Biochemist: The target is SarZ, a bacterial transcriptional regulator, with this sequence: MCFALYAASNTLTRTYRSLLEPLDLTYPQFVVMMALWEQDSVCITHLATCTKLGLPTMTPLLKRLEDKKLLKREASPADDRQKLIVLTTEGKALAVQGEAVTKEAFRQTGFQQSEAMQLLDLCHQMLKRMETDESL

The starting design is a nanobody: QVQLVESGGGLVQAGGSLRLSCAASGFSVSNTVTAWYRQAPGKEREWVAAILLSPSNTKYADSVKGRFTISRDNAKNTVYLQMNSLKPEDTAVYYCYVLGSDIYWGQGTQVTVSA

Modelled complex:
């Protein structure tokens, strides 16, 4: 199990790296963009939770995406202590290409839709169990 | 019917220039990410250059930076690769790549750079 997950994850990461070269995105940057395409205008802590990236990793990553003009960091109207992460027009438009990348990555796995849904469910269950059982 | 057709390949002396064209039909290249890849004999296909959604947002592989220029003419629905200061190691089949709502590849055009 552990080696199979390791090998599958590395292979999938290499596939995304190849597909993302023309977009000038790293895989972690793409994961952040995918989260924003699903729910725009969110705070950094929400985004860190969704992507499983720590805040120290998230801050410089968002800076690089902002430098690429794909998102902006704005003060929240409801809470000026919070910054909202907001897609630009260019960042929103890139969602079309993002969907094509994920479809192609899925196509390269050779999975049927049902097999992919089963794998997704098992991965979510494992993550939930390991997080719930974790002692500090 | 979606097609990408490359042209402009051929034989050229080292130090010479070529301009590759990739004409798209059945879809618009505006609001797409377009790129060129190449594959030398016995090697894996490698990325060469890309032009992103913003027309001024271009990227190049280190091996071609400063020598190649990618551009897009939305009115002609065509993507170009201007290749200057060509070297024998640039010899390859060059493929047009368009990432829109799906991924499209051209058939390839041969570029041969003689010493």
């Amino acid at each position: 199990m552990c080696f199979a997950l390791y090998a599958a994850s590395n292979t999938l990461t290499r596939t995304y790296r190849s597909l993302l070269e023309p977009l000038d995105l790293t895989y972690p940057q793409f994961v952040v963009m995918m989260a924003l395409w699903e729910q725009d205008s969110v705070c950094i802590t929400h985004l860190a939770t969704c992507t499983k990236l720590g805040l120290p990793t998230m801050t410089p990553l968002l800076k690089r995406l902002e430098d690429k003009k794909l998102l902006k960091r704005e003060a929240s109207p409801a809470d000026d202590r919070q910054k909202l992460i907001v897609l630009t027009t260019e960042g929103k438009a890139l969602a079309v290409q993002g969907e094509a990348v994920t479809k192609e990555a899925f196509r390269q796995t050779g999975f049927q839709q049902s097999e992919a849904m089963q794998l997704l469910d098992l991965c979510h269950q494992m993550l939930k169990r390991m997080e719930t059982d974790e002692s500090l | 019917q979606v097609q990408l057709v490359e042209s402009g390949g051929g034989l050229v002396q080292a130090g010479g220039s070529l301009r590759l064209s990739c004409a798209a039909s059945g879809f618009s290249v505006s609001n797409t990410v377009t790129a060129w890849y190449r594959q030398a004999p016995g090697k894996e296909r490698e990325w060469v250059a890309a032009i992103l959604l913003s027309p001024s947002n271009t990227k190049y592989a280190d091996s071609v930076k400063g020598r190649f220029t990618i551009s897009r003419d939305n009115a002609k629905n065509t993507v170009y690769l201007q290749m200057n200061s060509l070297k024998p190691e640039d010899t390859a089949v060059y493929y047009c790549y368009v990432l829109g709502s799906d991924i499209y590849w051209g058939q390839g055009t041969q570029v041969t750079v003689s010493a």

How does it sit?

Structural biologist: All structures and binding outcomes here are predictions, with nothing measured in an assay. Numbering each chain sequentially, the nanobody's V33, Y37, A50 and Y97 surround target P22, while its V33, L52 and L99 lie against target L23. Nanobody W47 meets target E21, and K59 forms a salt bridge with target D24. Along the target helix opposite, A93 and L94 meet nanobody L53, Q97 and K103 hydrogen-bond to the nanobody's backbone, and E104 meets its I103.

Biochemist: The first step is V33A with G100R. V33, in CDR1, rests on target P22, L23 and Q97; G100, in CDR3, grazes target V96, Q97 and A100. Does this variant at least match the parent sequence?

Structural biologist: No, it is predicted to fall far short, with no reliable pose. Alanine may leave a hydrophobic gap, or arginine may crowd the helix.

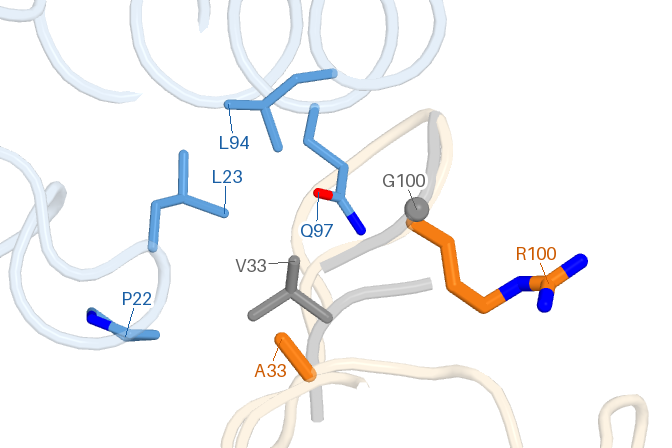
V33A and G100R near target P22, L23, L94 and Q97, with old side chains gray, new ones orange and target residues blue. Dashes in these pictures mark polar contacts in a single prediction; some don't hold up in repeat predictions, and the text doesn't count them.

Biochemist: S54, in CDR2, brushes target E90, and the backbone of S101, in CDR3, hydrogen-bonds to target K103. Would S54D with S101E help or hurt?

Structural biologist: Hurt badly, in the prediction. No convincing complex emerges. Both add negative charge near a helix bearing target E90 and E104, so repulsion is plausible.

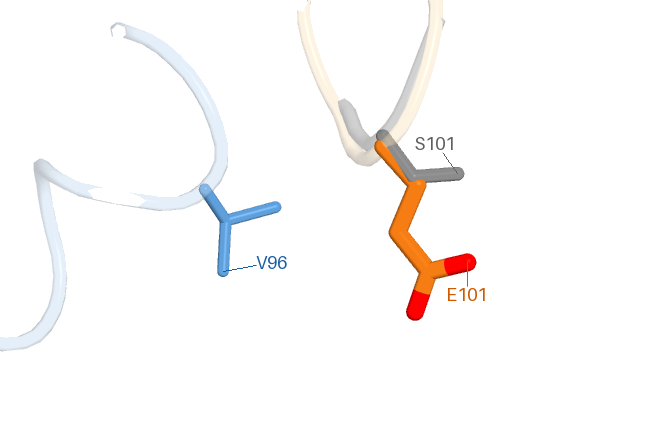
S101E beside target V96.

Biochemist: What are Y97G and S101A likely to do to binding? In CDR3, Y97 lies against target P22, and S101 bonds to target K103.

Structural biologist: Likely diminish it greatly, and the pose becomes uncertain. Aromatic rings stack well on proline, so losing tyrosine is my suspect, though alanine may contribute.

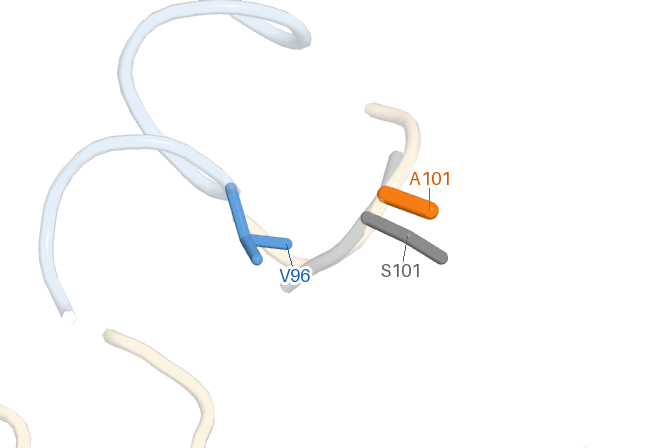
S101A next to target V96.

Biochemist: Nanobody G100 skims the helix, and I103, also in CDR3, contacts target E104. Does G100F with I103W hold up against the parent sequence?

Structural biologist: No, predicted binding is much worse, without a trustworthy placement. Two large rings may be more than this face can accommodate.

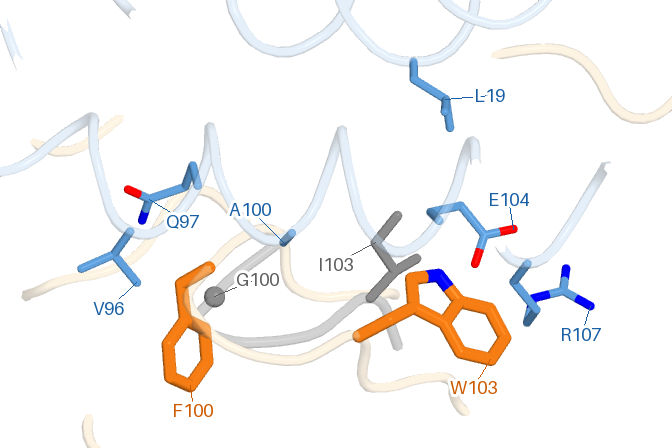
G100F and I103W among target L19, V96, Q97, A100, E104 and R107.

Biochemist: N31, in CDR1, hydrogen-bonds through its backbone to target Q97, which nanobody G100 grazes. Do N31L and G100M help or hurt?

Structural biologist: They are expected to hurt. The pose is unresolved, so contacts offer no explanation. Leucine keeps the same backbone groups, while methionine fills space that glycine leaves open.

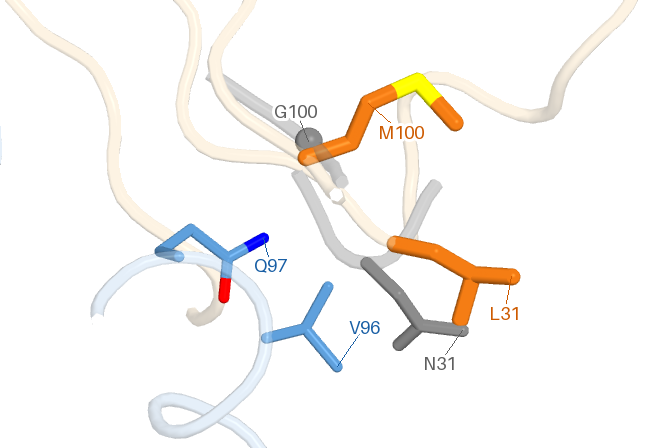
N31L and G100M with target V96 and Q97.

Biochemist: What should S101W with I103R do? The old residues meet target K103 and E104, respectively.

Structural biologist: Probably weaken binding sharply, with no dependable pose. Arginine could in principle pair with target E104, but nothing supports that here, and tryptophan may be too bulky.

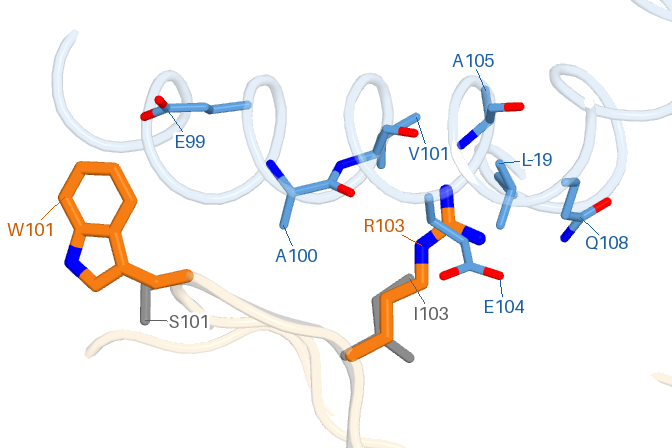
S101W and I103R laid onto the parent's pose, near target L19, A100, V101 and E104.

Biochemist: L99, in CDR3, nestles against target L23, Q97 and V101, with a backbone hydrogen bond to Q97. Does L99T, together with S101E at the contact with target K103, clear the bar?

Structural biologist: No, it misses widely in the prediction, and its placement is unclear. Shorter, polar threonine probably covers that hydrophobic patch poorly, although S101E also appears in an earlier large loss.

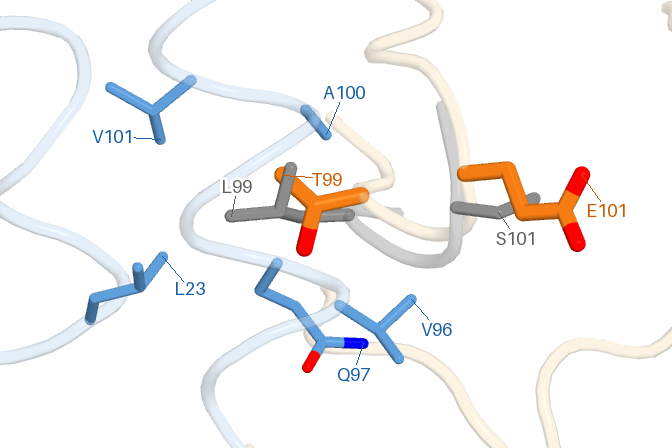
L99T and S101E with target L23, V96, Q97, A100 and V101.

Biochemist: S28, in CDR1, has no consistent target contact, and L52, in CDR2, leans on target L23. Would S28P with L52N help or hurt?

Structural biologist: Help, by the prediction, and this becomes the parent sequence. N52 hydrogen-bonds to the backbone of target L23, where an amide can use a polar group that leucine cannot. P28 makes no lasting contact but might stiffen CDR1. Either could account for the gain.

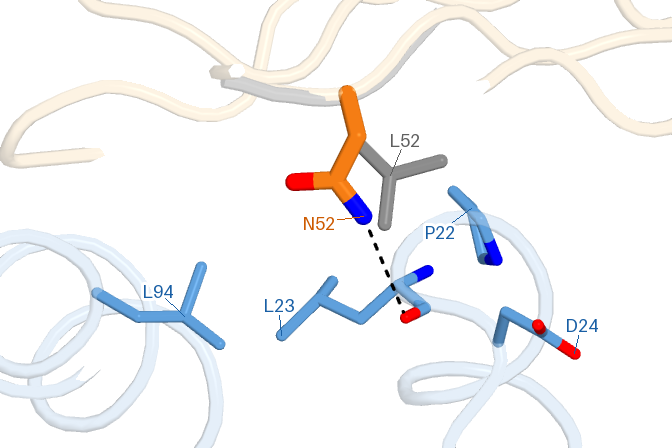
L52N near target P22, L23, D24 and L94.

Biochemist: On that new parent, what are N31G and Y97N likely to do? N31 bonds to target Q97, and Y97 covers target P22.

Structural biologist: Likely reduce binding severely; no pose is credible. Asparagine lacks the ring's broad surface, and glycine may loosen CDR1.

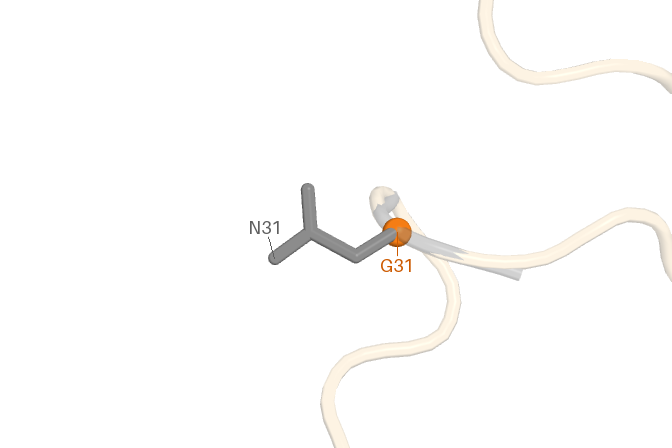
N31G laid onto the parent's pose, with no target residue close enough to draw.

Biochemist: Does N31L with G100I equal the parent sequence? Again, N31 bonds to target Q97 and G100 skims the helix.

Structural biologist: No, its computed binding is weaker. L31 keeps the backbone bond, and I100 still only grazes the target. Nanobody L99 trades contact with target V101 for A100, so perhaps the branched isoleucine displaces CDR3.

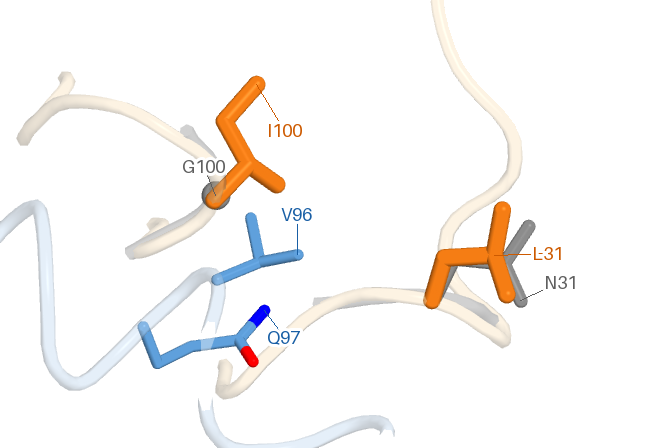
N31L and G100I beside target V96 and Q97.

Biochemist: N31T again alters the residue bonded to target Q97, and T34N changes a CDR1 residue with no stable target contact. Together, help or hurt?

Structural biologist: They are predicted to help, and both carry forward into the parent sequence. T31 keeps the backbone bond, N34 makes no regular contact, and N52 loses its bond to target L23. The contacts don't explain the gain; a better-shaped CDR1 is only a guess.

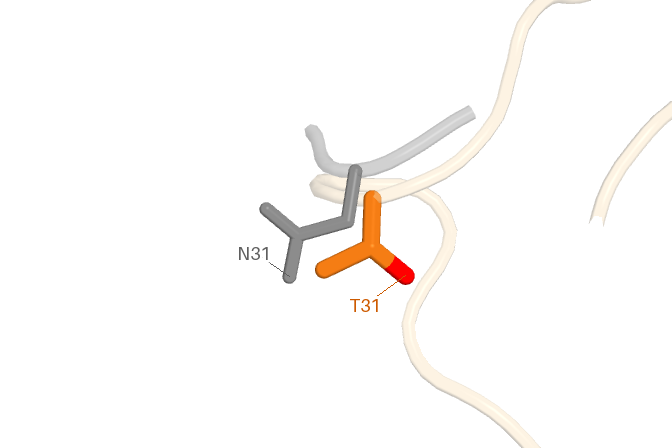
N31T, with no target residue near enough to show.

Biochemist: Nanobody N52 now just brushes target P22, L23 and L94, and G100 still grazes the helix. What do you expect from N52L with G100S?

Structural biologist: Weaker predicted binding. Leucine regains its contact with target L23, and serine touches the helix as lightly as glycine. Position 52 may prefer a polar residue, or the loop may need glycine's flexibility.

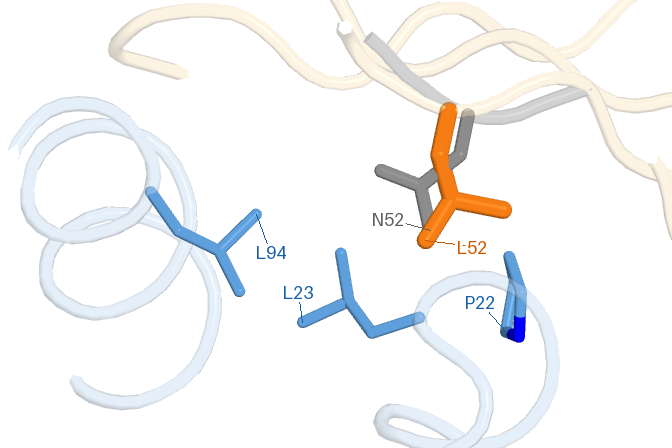
N52L near target P22, L23 and L94.

Biochemist: Y97 sits on target P22, and S101 bonds to target K103. Is Y97F with S101M at least as good as the parent sequence?

Structural biologist: No, it is computed to be far worse. F97 stays on P22, while M101 loses the backbone bond and lies against target V96. Nanobody D102 gains a salt bridge to target K103, and Y37 a hydrogen bond to the backbone of target S18. Those gains evidently don't compensate, perhaps for a shifted CDR3 or the missing tyrosine hydroxyl.

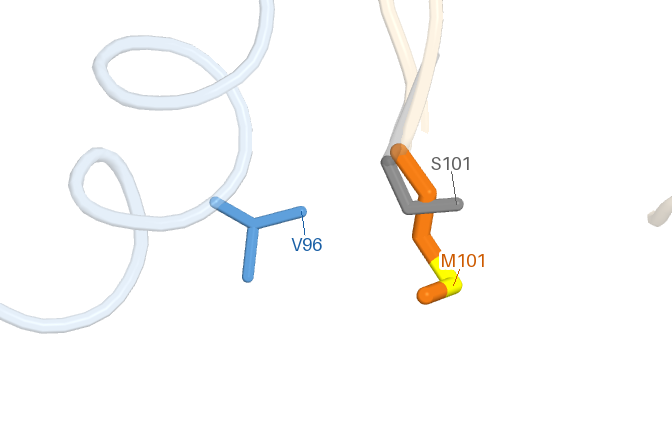
S101M beside target V96.

Biochemist: K59, in CDR2, contacts target D24 and forms a salt bridge with it, while G100 skims the helix. Would K59D with G100A help or hurt?

Structural biologist: Hurt, as modelled. D59 puts a negative charge beside target D24, exchanging attraction for likely repulsion. Alanine still hardly touches the helix, but may share the blame.

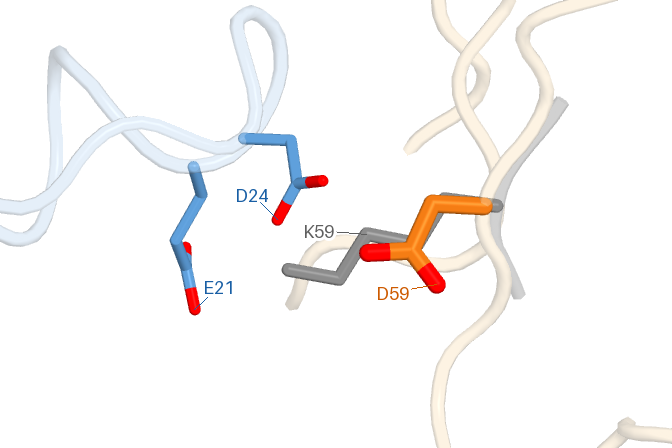
K59D with target E21 and D24.

Biochemist: What are V33L and Y97D likely to do? Both old residues lie on target P22, and V33 also meets target L23 and Q97.

Structural biologist: Likely diminish binding greatly, leaving no reliable pose. Aspartate would replace a ring with a charge against a nonpolar proline, and leucine may overfill valine's space.

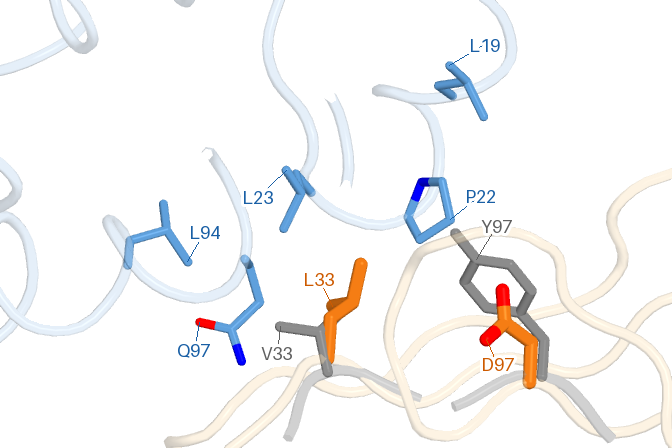
V33L and Y97D laid onto the parent's pose, near target L19, P22, L23, L94 and Q97.

Biochemist: Which design comes out best overall?

Structural biologist: The one carrying S28P, N31T, T34N and L52N. It is predicted to bind far better than the start, with moderate confidence in its interface: QVQLVESGGGLVQAGGSLRLSCAASGFPVSTTVNAWYRQAPGKEREWVAAINLSPSNTKYADSVKGRFTISRDNAKNTVYLQMNSLKPEDTAVYYCYVLGSDIYWGQGTQVTVSA

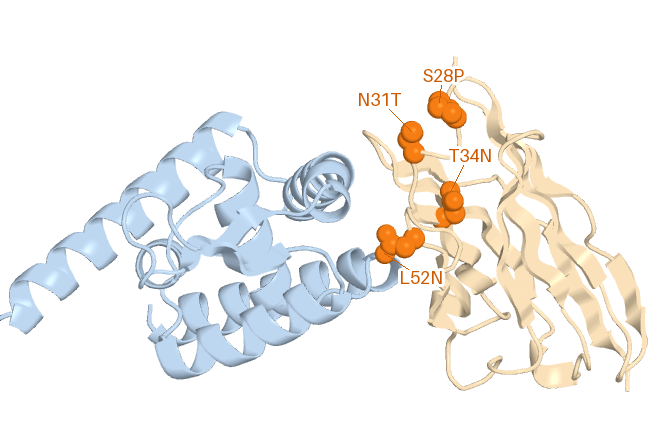
The final complex, with the target pale blue, the nanobody pale orange and the changed side chains as orange spheres.

Biochemist: So what does this target want from a binder?

Structural biologist: The predictions favor a close-fitting, mostly nonpolar surface around target P22 and L23. In the best design, nanobody V33, A35, A50 and Y97 enclose P22, and L99 spans target L23, Q97 and V101. Nanobody L53 covers target A93 and L94, while W47 and I103 lie against target E21 and E104. Polar contacts complete the fit: positively charged K59 pairs with target D24, and the backbones of T31 and L99 bond to target Q97, and that of S101 to target K103.

Substitutions all come in pairs, so individual preferences remain inferences. The predictions favor keeping valine at nanobody position 33, tyrosine at 97, leucine at 99, glycine at 100, serine at 101 and isoleucine at 103, since every variant changing one fares worse. They argue against bulk in CDR3, negative charge facing target D24, and loss of hydrophobic cover over target P22 and L23. The predicted gains come from changes around that core, in CDR1 and at position 52, that leave it intact.